# Fitting a nanobody to a RelE/ParE family toxin

This site asks a binder to cover a hydrophobic stretch of β-sheet while accommodating the charged side chains, mostly acidic, around its edge. Burying nonpolar surface is generally favorable, but a carboxylate that loses its water needs a polar partner in return. The target is a type II toxin-antitoxin system RelE/ParE family toxin from an unclassified Zunongwangia, and the binder is a 118-residue nanobody.

Target sequence: MAFKILITTEAKVDIAEGVEWYEDKSAGLGEKFLQDLDLQLNYISRFPEHFQTRDTGFREIGLDKFPYVIVYVFKSNNVIILAVFNTYQDPTKKP

Starting nanobody: QVQLQESGGGLVQAGGSLRLSCAGSGRFSGIAILAWFRQAPGKEREFVSSIRWSGSSTVYRDSVKGRFTIARDNAANAVYLQMNSLKPEDTAVYYCAAFDRALRKAYWGQGTQVTVSS

Modelled complex:
């Protein structure tokens, strides 16, 4: 059973900015970013509480191939995506 | 490294109002989301409301939508929760939370008690 994903306006902007940034770096890279994002959204739609107990507040899942995290909450049987953040503070400093 | 301190809780009759404040100190450069959570005795901590540090996106749990308003003051490293039309089921310890995007870490305040008498 999959729960409904609700993406906030600010999270939609986060996603669009990520797609645009990667597509500008290389044609087709924005699509790969979206594919990775969709994979993680599909996972948390089925297992929203897998990695943390429901008493921990914010929940997050990282993208597999891109340095981004999805920050969400799970309430009333909906997954609410609060943000999709790049994990670098400074793009000149690599992990 | 971020410290959060809630204030403004107390005892109020049903239908009344309270305004919670959360003062932050320390380094806020990575903070991206501010939120209020609450926990009633014998229950799990639950999400109440959140606001982005930048932008205008706010989120409310359904049971408080229209009654509670979250606001922020970035210059003061502060977040507020205006609570109107309070009900006994709003009785809980209210926690301020801040999510640091770079560290992938949430900071929590100590909580402030809100008690709504019928």
């Amino acid at each position: 059973m999959a729960f409904k994903i609700l993406i906030t306006t600010e999270a939609k902007v986060d996603i669009a900015e990520g797609v645009e940034w990667y597509e500008d770096k290389s044609a087709g890279l924005g699509e790969k970013f979206l594919q990775d994002l969709d994979l993680q959204l599909n996972y948390i739609s089925r297992f929203p509480e897998h990695f943390q107990t429901r008493d921990t507040g914010f929940r997050e899942i990282g993208l597999d191939k891109f340095p981004y995290v999805i920050v969400y909450v799970f309430k009333s049987n909906n997954v609410i995506i609060l943000a999709v953040f790049n994990t670098y503070q400074d793009p000149t400093k690599k992990p | 490294q971020v410290q959060l301190q809630e204030s403004g809780g107390g005892l109020v009759q049903a239908g009344g109002s309270l305004r919670l404040s959360c003062a932050g100190s320390g380094r806020f450069s990575g903070i991206a989301i501010l939120a209020w959570f609450r926990q009633a005795p014998g229950k799990e901590r639950e999400f109440v409301s959140s606001i982005r540090w930048s932008g205008s996106s706010t989120v409310y749990r359904d049971s408080v939508k229209g009654r509670f308003t979250i606001a922020r003051d970035n210059a003061a490293n502060a977040v507020y929760l205006q609570m109107n039309s309070l009900k006994p089921e709003d009785t809980a310890v209210y926690y301020c939370a801040a999510f640091d995007r770079a560290l992938r870490k949430a900071y929590w305040g100590q909580g402030t008690q809100v008690t709504v008498s019928s």

All structures and outcomes here are computed predictions, and real binding may differ. Residues are numbered sequentially along each chain, with no antibody scheme.

At the outset, the nanobody's Ile33 and Phe99 lie against the toxin's Phe58 and Phe85, while its Arg52 and Arg104 pair with the toxin's Asp14 and Glu60, respectively. Each mutant is made from, and compared with, the best design so far, which I call the parent sequence.

## 1. S57Y + F99T

Ser57 in CDR2 rests against the toxin's Glu10 and hydrogen-bonds to it through the backbone. Phe99 in CDR3 contacts the toxin's Phe58, Val71 and Phe85. Predicted affinity decreases sharply, and the mutant cannot be placed reliably on the target. Threonine probably leaves the hydrophobic patch underfilled, although a bulky tyrosine beside Glu10 could also contribute.

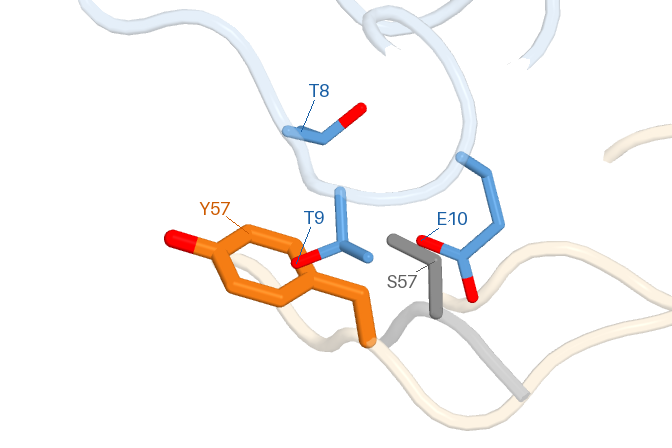
S57Y beside the toxin's Thr8, Thr9 and Glu10, with the old side chain gray, the new one orange and target residues blue. These views use one predicted model apiece and draw its polar contacts as dashes; only those that persist from model to model count as bonds in the text.

## 2. R104D

Arg104 in CDR3 forms a salt bridge with the toxin's Glu60 and leans on its Val69. With this change alone, predicted binding is greatly reduced, and no dependable complex emerges. The likely cause is a carboxylate facing another carboxylate, on a side chain too short to cover Val69.

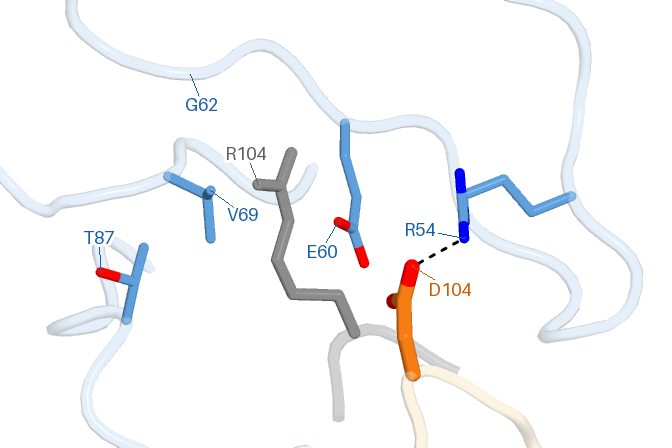
R104D among the toxin's Arg54, Glu60, Val69 and Thr87.

## 3. I33S + V59L

Ile33 in CDR1 touches the toxin's Phe58, Leu82 and Phe85, and Val59 in CDR2 touches its Ile80 and Leu82. The pair brings a large decrease in predicted affinity, leaving the binding geometry uncertain. I suspect serine is too small and polar for so central a position, but leucine may also fit poorly.

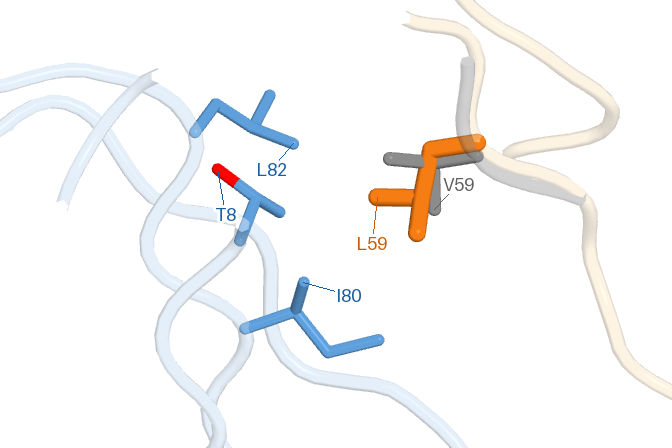
V59L, overlaid on the parent's pose, near the toxin's Thr8, Ile80 and Leu82.

## 4. R52M + R104H

Arg52 in CDR2 pairs with the toxin's Asp14, hydrogen-bonds to its Leu82 backbone and lies against its Glu10 and Phe85. Arg104 contacts the toxin's Glu60 and Val69. Predicted binding is much reduced, with no trustworthy pose to inspect. Methionine cannot reproduce arginine's polar bonds and histidine is mostly neutral, so both salt bridges are probably lost.

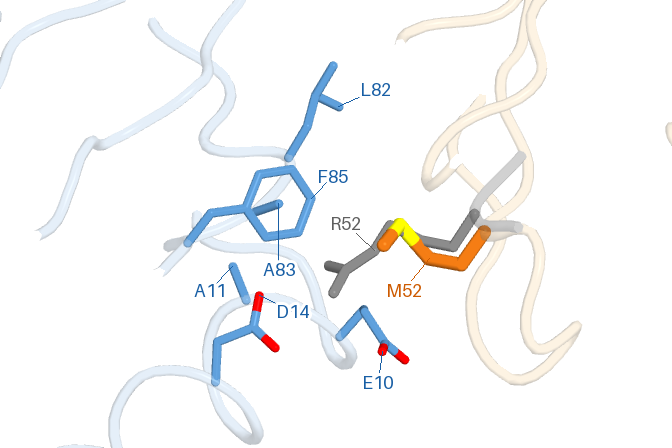
R52M with the toxin's Glu10, Asp14, Leu82 and Phe85.

## 5. S50D + S57N

In CDR2, Ser50 only grazes the toxin's Leu82, while Ser57 sits against its Glu10. Predicted affinity decreases steeply, and the new contacts cannot be read with confidence. Aspartate may bury a charge beside a leucine, though the asparagine's effect cannot be separated from that.

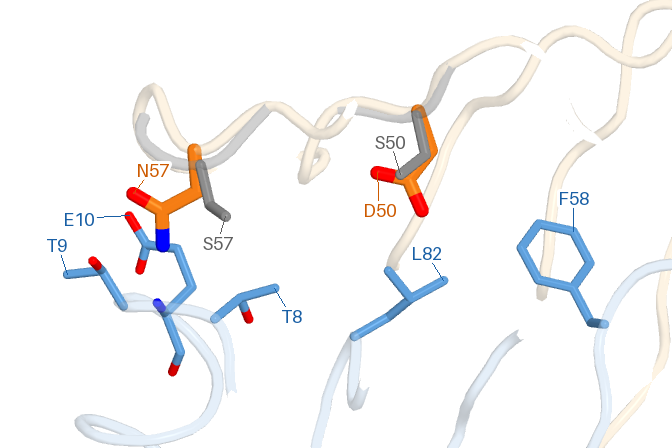
S50D + S57N, overlaid on the parent's pose, with the toxin's Glu10, Phe58 and Leu82.

## 6. S56T + R104M

The backbone of Ser56 in CDR2 hydrogen-bonds to the toxin's Glu10, and Arg104 spans its Glu60 and Val69. Predicted binding is improved, and this mutant becomes the parent sequence.

Thr56 keeps the backbone bond. Met104 gives up the salt bridge but still lies against Glu60 and Val69. Either change could supply the gain, but the contrast with aspartate suggests that position 104 accepts a long neutral chain far more readily than a short acidic one.

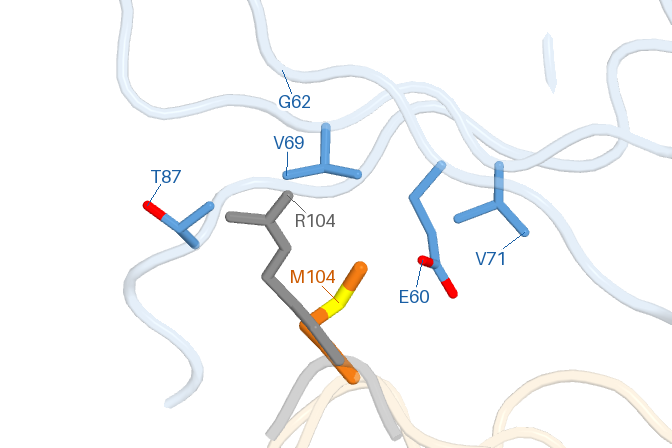
R104M beside the toxin's Glu60, Val69 and Val71.

## 7. F99Y + M104R

In the new parent sequence, Phe99 touches the toxin's Glu60 as well as Phe58, Val71 and Phe85, and Met104 touches Glu60 and Val69. Predicted affinity increases, so both changes are carried forward alongside Thr56.

Tyr99 retains the ring contacts and adds a hydrogen bond to Glu60. Arg104 restores the salt bridge, without the Val69 contact, and the backbone of the nanobody's Ala106 gains a hydrogen bond to the toxin's Asp55. Tyrosine plausibly suits this boundary between nonpolar and acidic surface, although its contribution is not isolated from arginine's.

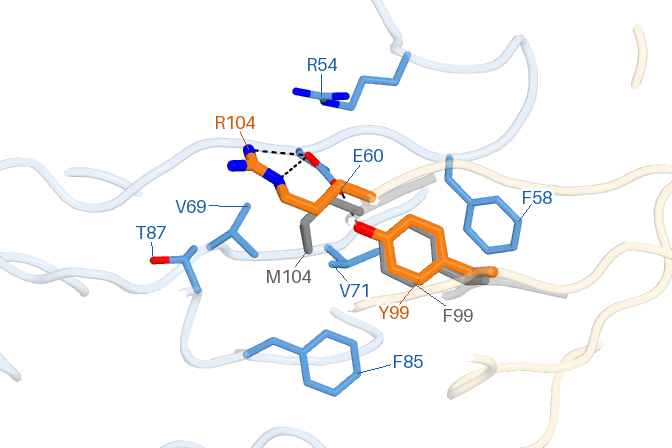
F99Y + M104R with the toxin's Phe58, Glu60, Val71 and Phe85.

## 8. R52H + R101L + L103I

Arg52 links the toxin's Asp14 and Leu82. In CDR3, Arg101 lies against the toxin's Phe85 and Gln89, while Leu103 has no consistent partner. Predicted binding is strongly reduced, and the nanobody finds no convincing position. Histidine is probably too short to replace Arg52, and losing Arg101 may add to the cost.

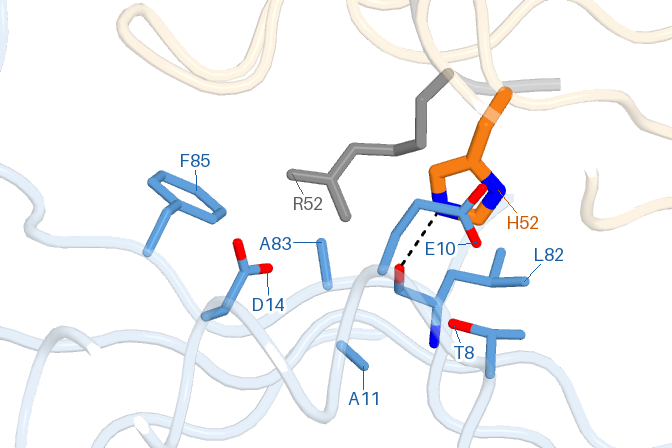
R52H near the toxin's Glu10, Asp14, Leu82 and Phe85.

## 9. R52W + A97W + R101M

The same arginines, facing the toxin's Asp14 and Phe85, change together with CDR3's Ala97, which just brushes the toxin's Phe58. A large decrease in predicted affinity follows, without a reliable structure of the complex. Tryptophan cannot form the Asp14 salt bridge, and either new indole ring could crowd the interface.

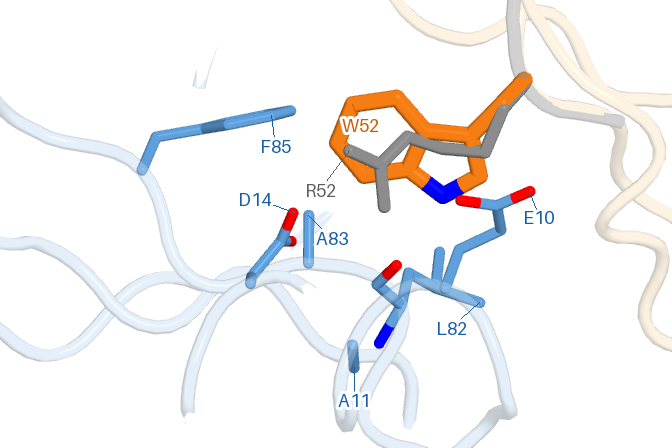
R52W, overlaid on the parent's pose, with the toxin's Glu10, Asp14, Leu82 and Phe85.

## 10. R52K + S54R

Arg52, the partner of the toxin's Asp14 and Leu82, becomes lysine, and nearby Ser54, in marginal contact with its Glu10, becomes arginine. Predicted binding is greatly reduced and the pose is uncertain. Positive charge near these acids is apparently not enough. Lysine lacks the flat guanidinium group that can bond to several partners at once, though Arg54 might itself disturb the loop.

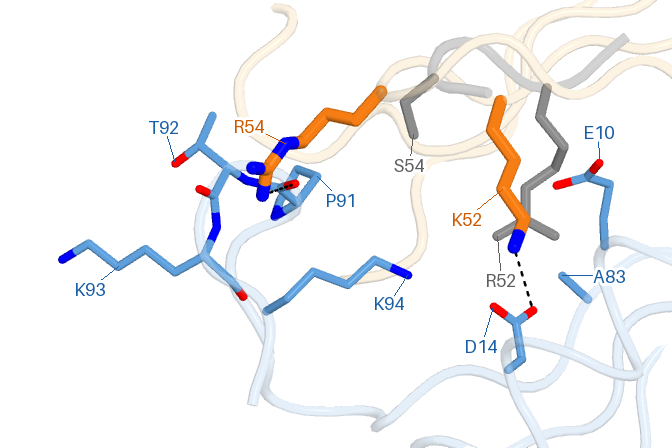
R52K + S54R with the toxin's Glu10, Asp14, Ala83 and Pro91 through Lys94.

## 11. S57F + Y99F + R101M

Ser57 adjoins the toxin's Glu10, Tyr99 hydrogen-bonds to its Glu60, and Arg101 touches its Phe85 and Gln89. Predicted affinity decreases markedly, and no clear binding mode remains. Phe99 lacks the hydroxyl, but earlier parent sequences docked with it, so I suspect an added cost from bulk at position 57 or from losing Arg101.

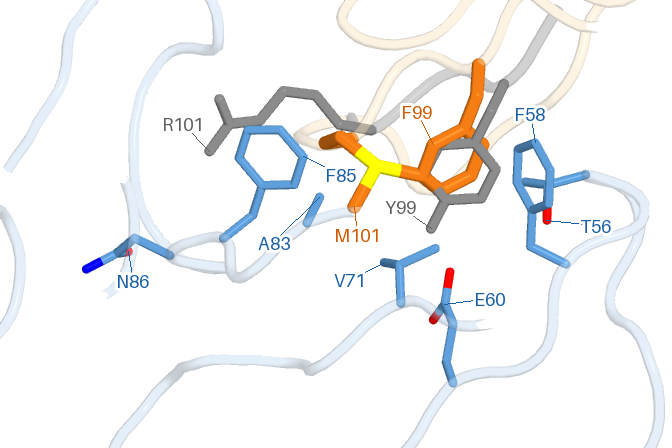
Y99F + R101M beside the toxin's Phe58, Glu60, Phe85 and Asn86.

## 12. R101S

Here Arg101, lying along the toxin's Phe85 and Gln89, changes alone. Predicted binding is reduced, though less severely than in the preceding mutant. Ser101 still touches Phe85 but no longer reaches Gln89, and the nanobody's Ala106 loses its backbone bond to the toxin's Asp55. The long arginine may both cover target surface and help position CDR3.

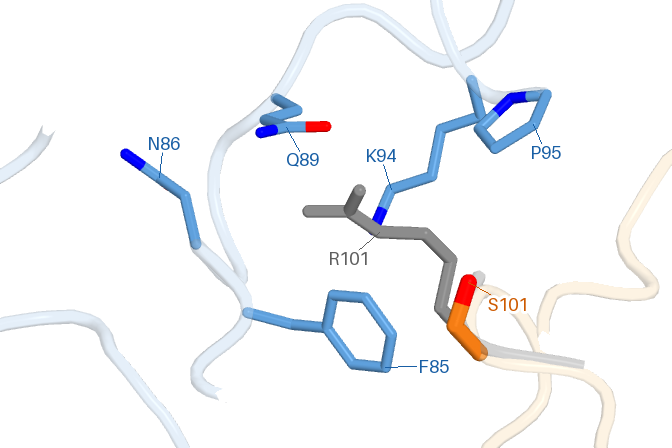
R101S with the toxin's Phe85, Asn86 and Gln89.

## 13. V59L + Y99I + R104I

Val59 now contacts the toxin's Thr8 and Leu82. Tyr99 covers the hydrophobic patch and, like Arg104, bonds to the toxin's Glu60. The mutant shows a steep decrease in predicted affinity and cannot be positioned with confidence. Isoleucines offer Glu60 no polar partner and cannot mimic an aromatic ring. Leu59 may contribute too, but it is again mixed with other changes.

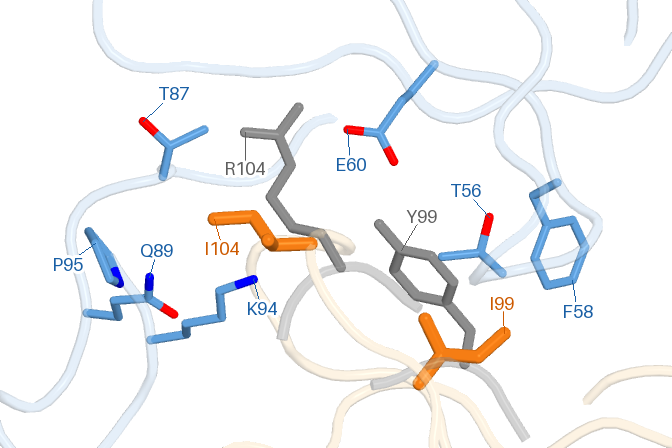
Y99I + R104I near the toxin's Phe58, Glu60 and Thr87.

## 14. R52M + Y99F + K105A

Arg52 bonds to the toxin's Asp14 and Leu82, and Tyr99 to its Glu60, while Lys105 in CDR3 scarcely reaches its Asp55. Predicted binding is heavily reduced, leaving no dependable contacts to examine. Removing polar bonds on both sides of the hydrophobic patch is a plausible cause, with Arg52 the main suspect.

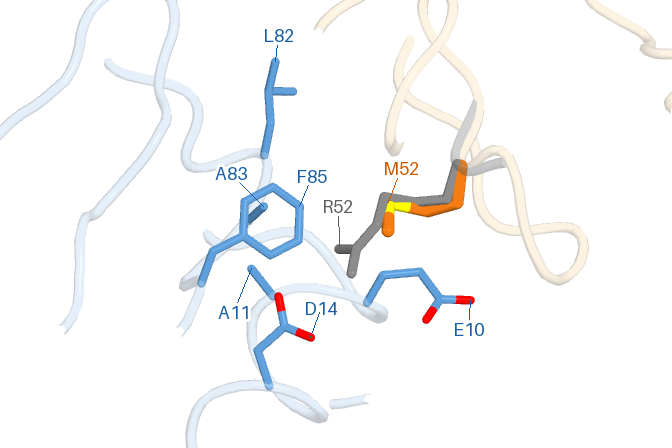
R52M, overlaid on the parent's pose, among the toxin's Glu10, Asp14, Leu82 and Phe85.

## 15. A106Q

Ala106 in CDR3 touches the toxin's Phe58, and its backbone bonds to the toxin's Asp55. Predicted affinity increases, and Gln106 joins the parent sequence.

Glutamine stays against Phe58 and hydrogen-bonds to that residue's backbone. The Asp55 bond disappears, as does the bond from the nanobody's Thr56 to Glu10, while Arg104 gains contact with the toxin's Thr87. This single change earns the credit, probably because its amide reaches a main-chain partner while its methylenes preserve the packing.

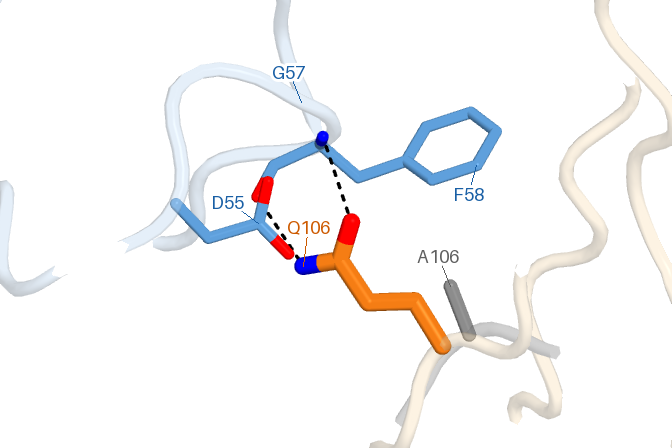
A106Q beside the toxin's Asp55, Gly57 and Phe58.

## 16. A35E

Ala35 in CDR1 sits against the toxin's Phe58. Predicted binding is sharply reduced, and the complex is no longer well defined. A space suited to a methyl group probably cannot take glutamate, which adds bulk and would bury a charge against an aromatic ring.

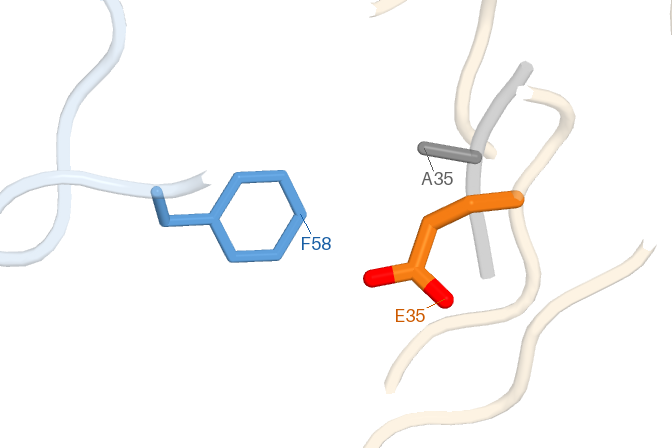
A35E next to the toxin's Phe58.

## 17. S29D + T58G + A102R

The nanobody's Ser29 in CDR1, Thr58 in CDR2 and Ala102 in CDR3 make no persistent contact with the toxin. Predicted binding is improved, and all three changes are kept.

Arg102 now reaches the toxin's Pro91, while Asp29 and Gly58 still lack steady partners. The nanobody's Phe47 gains contact with the toxin's Ile80, but Ser57 stops packing against Glu10 and Val59 against Leu82. Extending the interface to Pro91 may help, though these mixed shifts do not reveal which change matters.

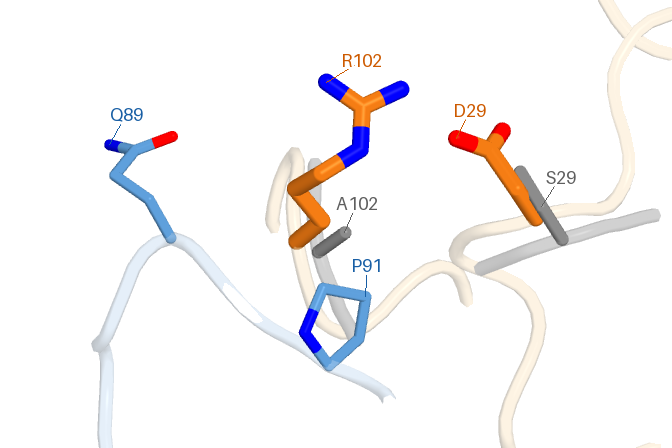
A102R and S29D, with the toxin's Gln89 and Pro91.

## What this target wants from a binder

The best design overall carries S29D + S56T + T58G + F99Y + A102R + A106Q. Its predicted binding is greatly improved over the start, and its interface is modelled with confidence.

Final nanobody: QVQLQESGGGLVQAGGSLRLSCAGSGRFDGIAILAWFRQAPGKEREFVSSIRWSGTSGVYRDSVKGRFTIARDNAANAVYLQMNSLKPEDTAVYYCAAYDRRLRKQYWGQGTQVTVSS

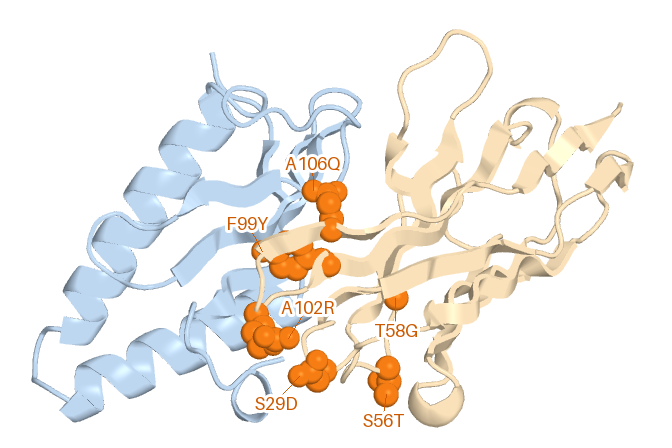
The final complex, with the toxin pale blue, the nanobody pale orange and side chains that differ from the start as orange spheres.

The predictions favor a close-fitting nonpolar center over the toxin's Phe58 and Phe85. The nanobody supplies it with small residues at Ala32, Ala35 and Ala97, a branched one at Ile33 and an aromatic ring at position 99. Framework residues Phe37, Phe47 and Trp108 extend the cover.

Around that center, they favor side chains that pack and make polar bonds at once. Tyr99 and Arg104 engage the toxin's Glu60, although methionine is also accommodated at 104, and Gln106 reaches the backbone of its Phe58. Arg52 links the toxin's Asp14 and Leu82. Every mutant replacing it has far lower predicted affinity, though each carries other changes too. Long side chains at 101 and 102, both arginine here, reach toward the toxin's Pro91.

The clearest things to avoid are an acid at nanobody position 35 or 104 and shortening Arg101 to serine. More tentatively, because the evidence comes from combined changes, the predictions disfavor a nonaromatic residue at 99, serine at 33, aspartate at 50, leucine at 59 and larger side chains at 57.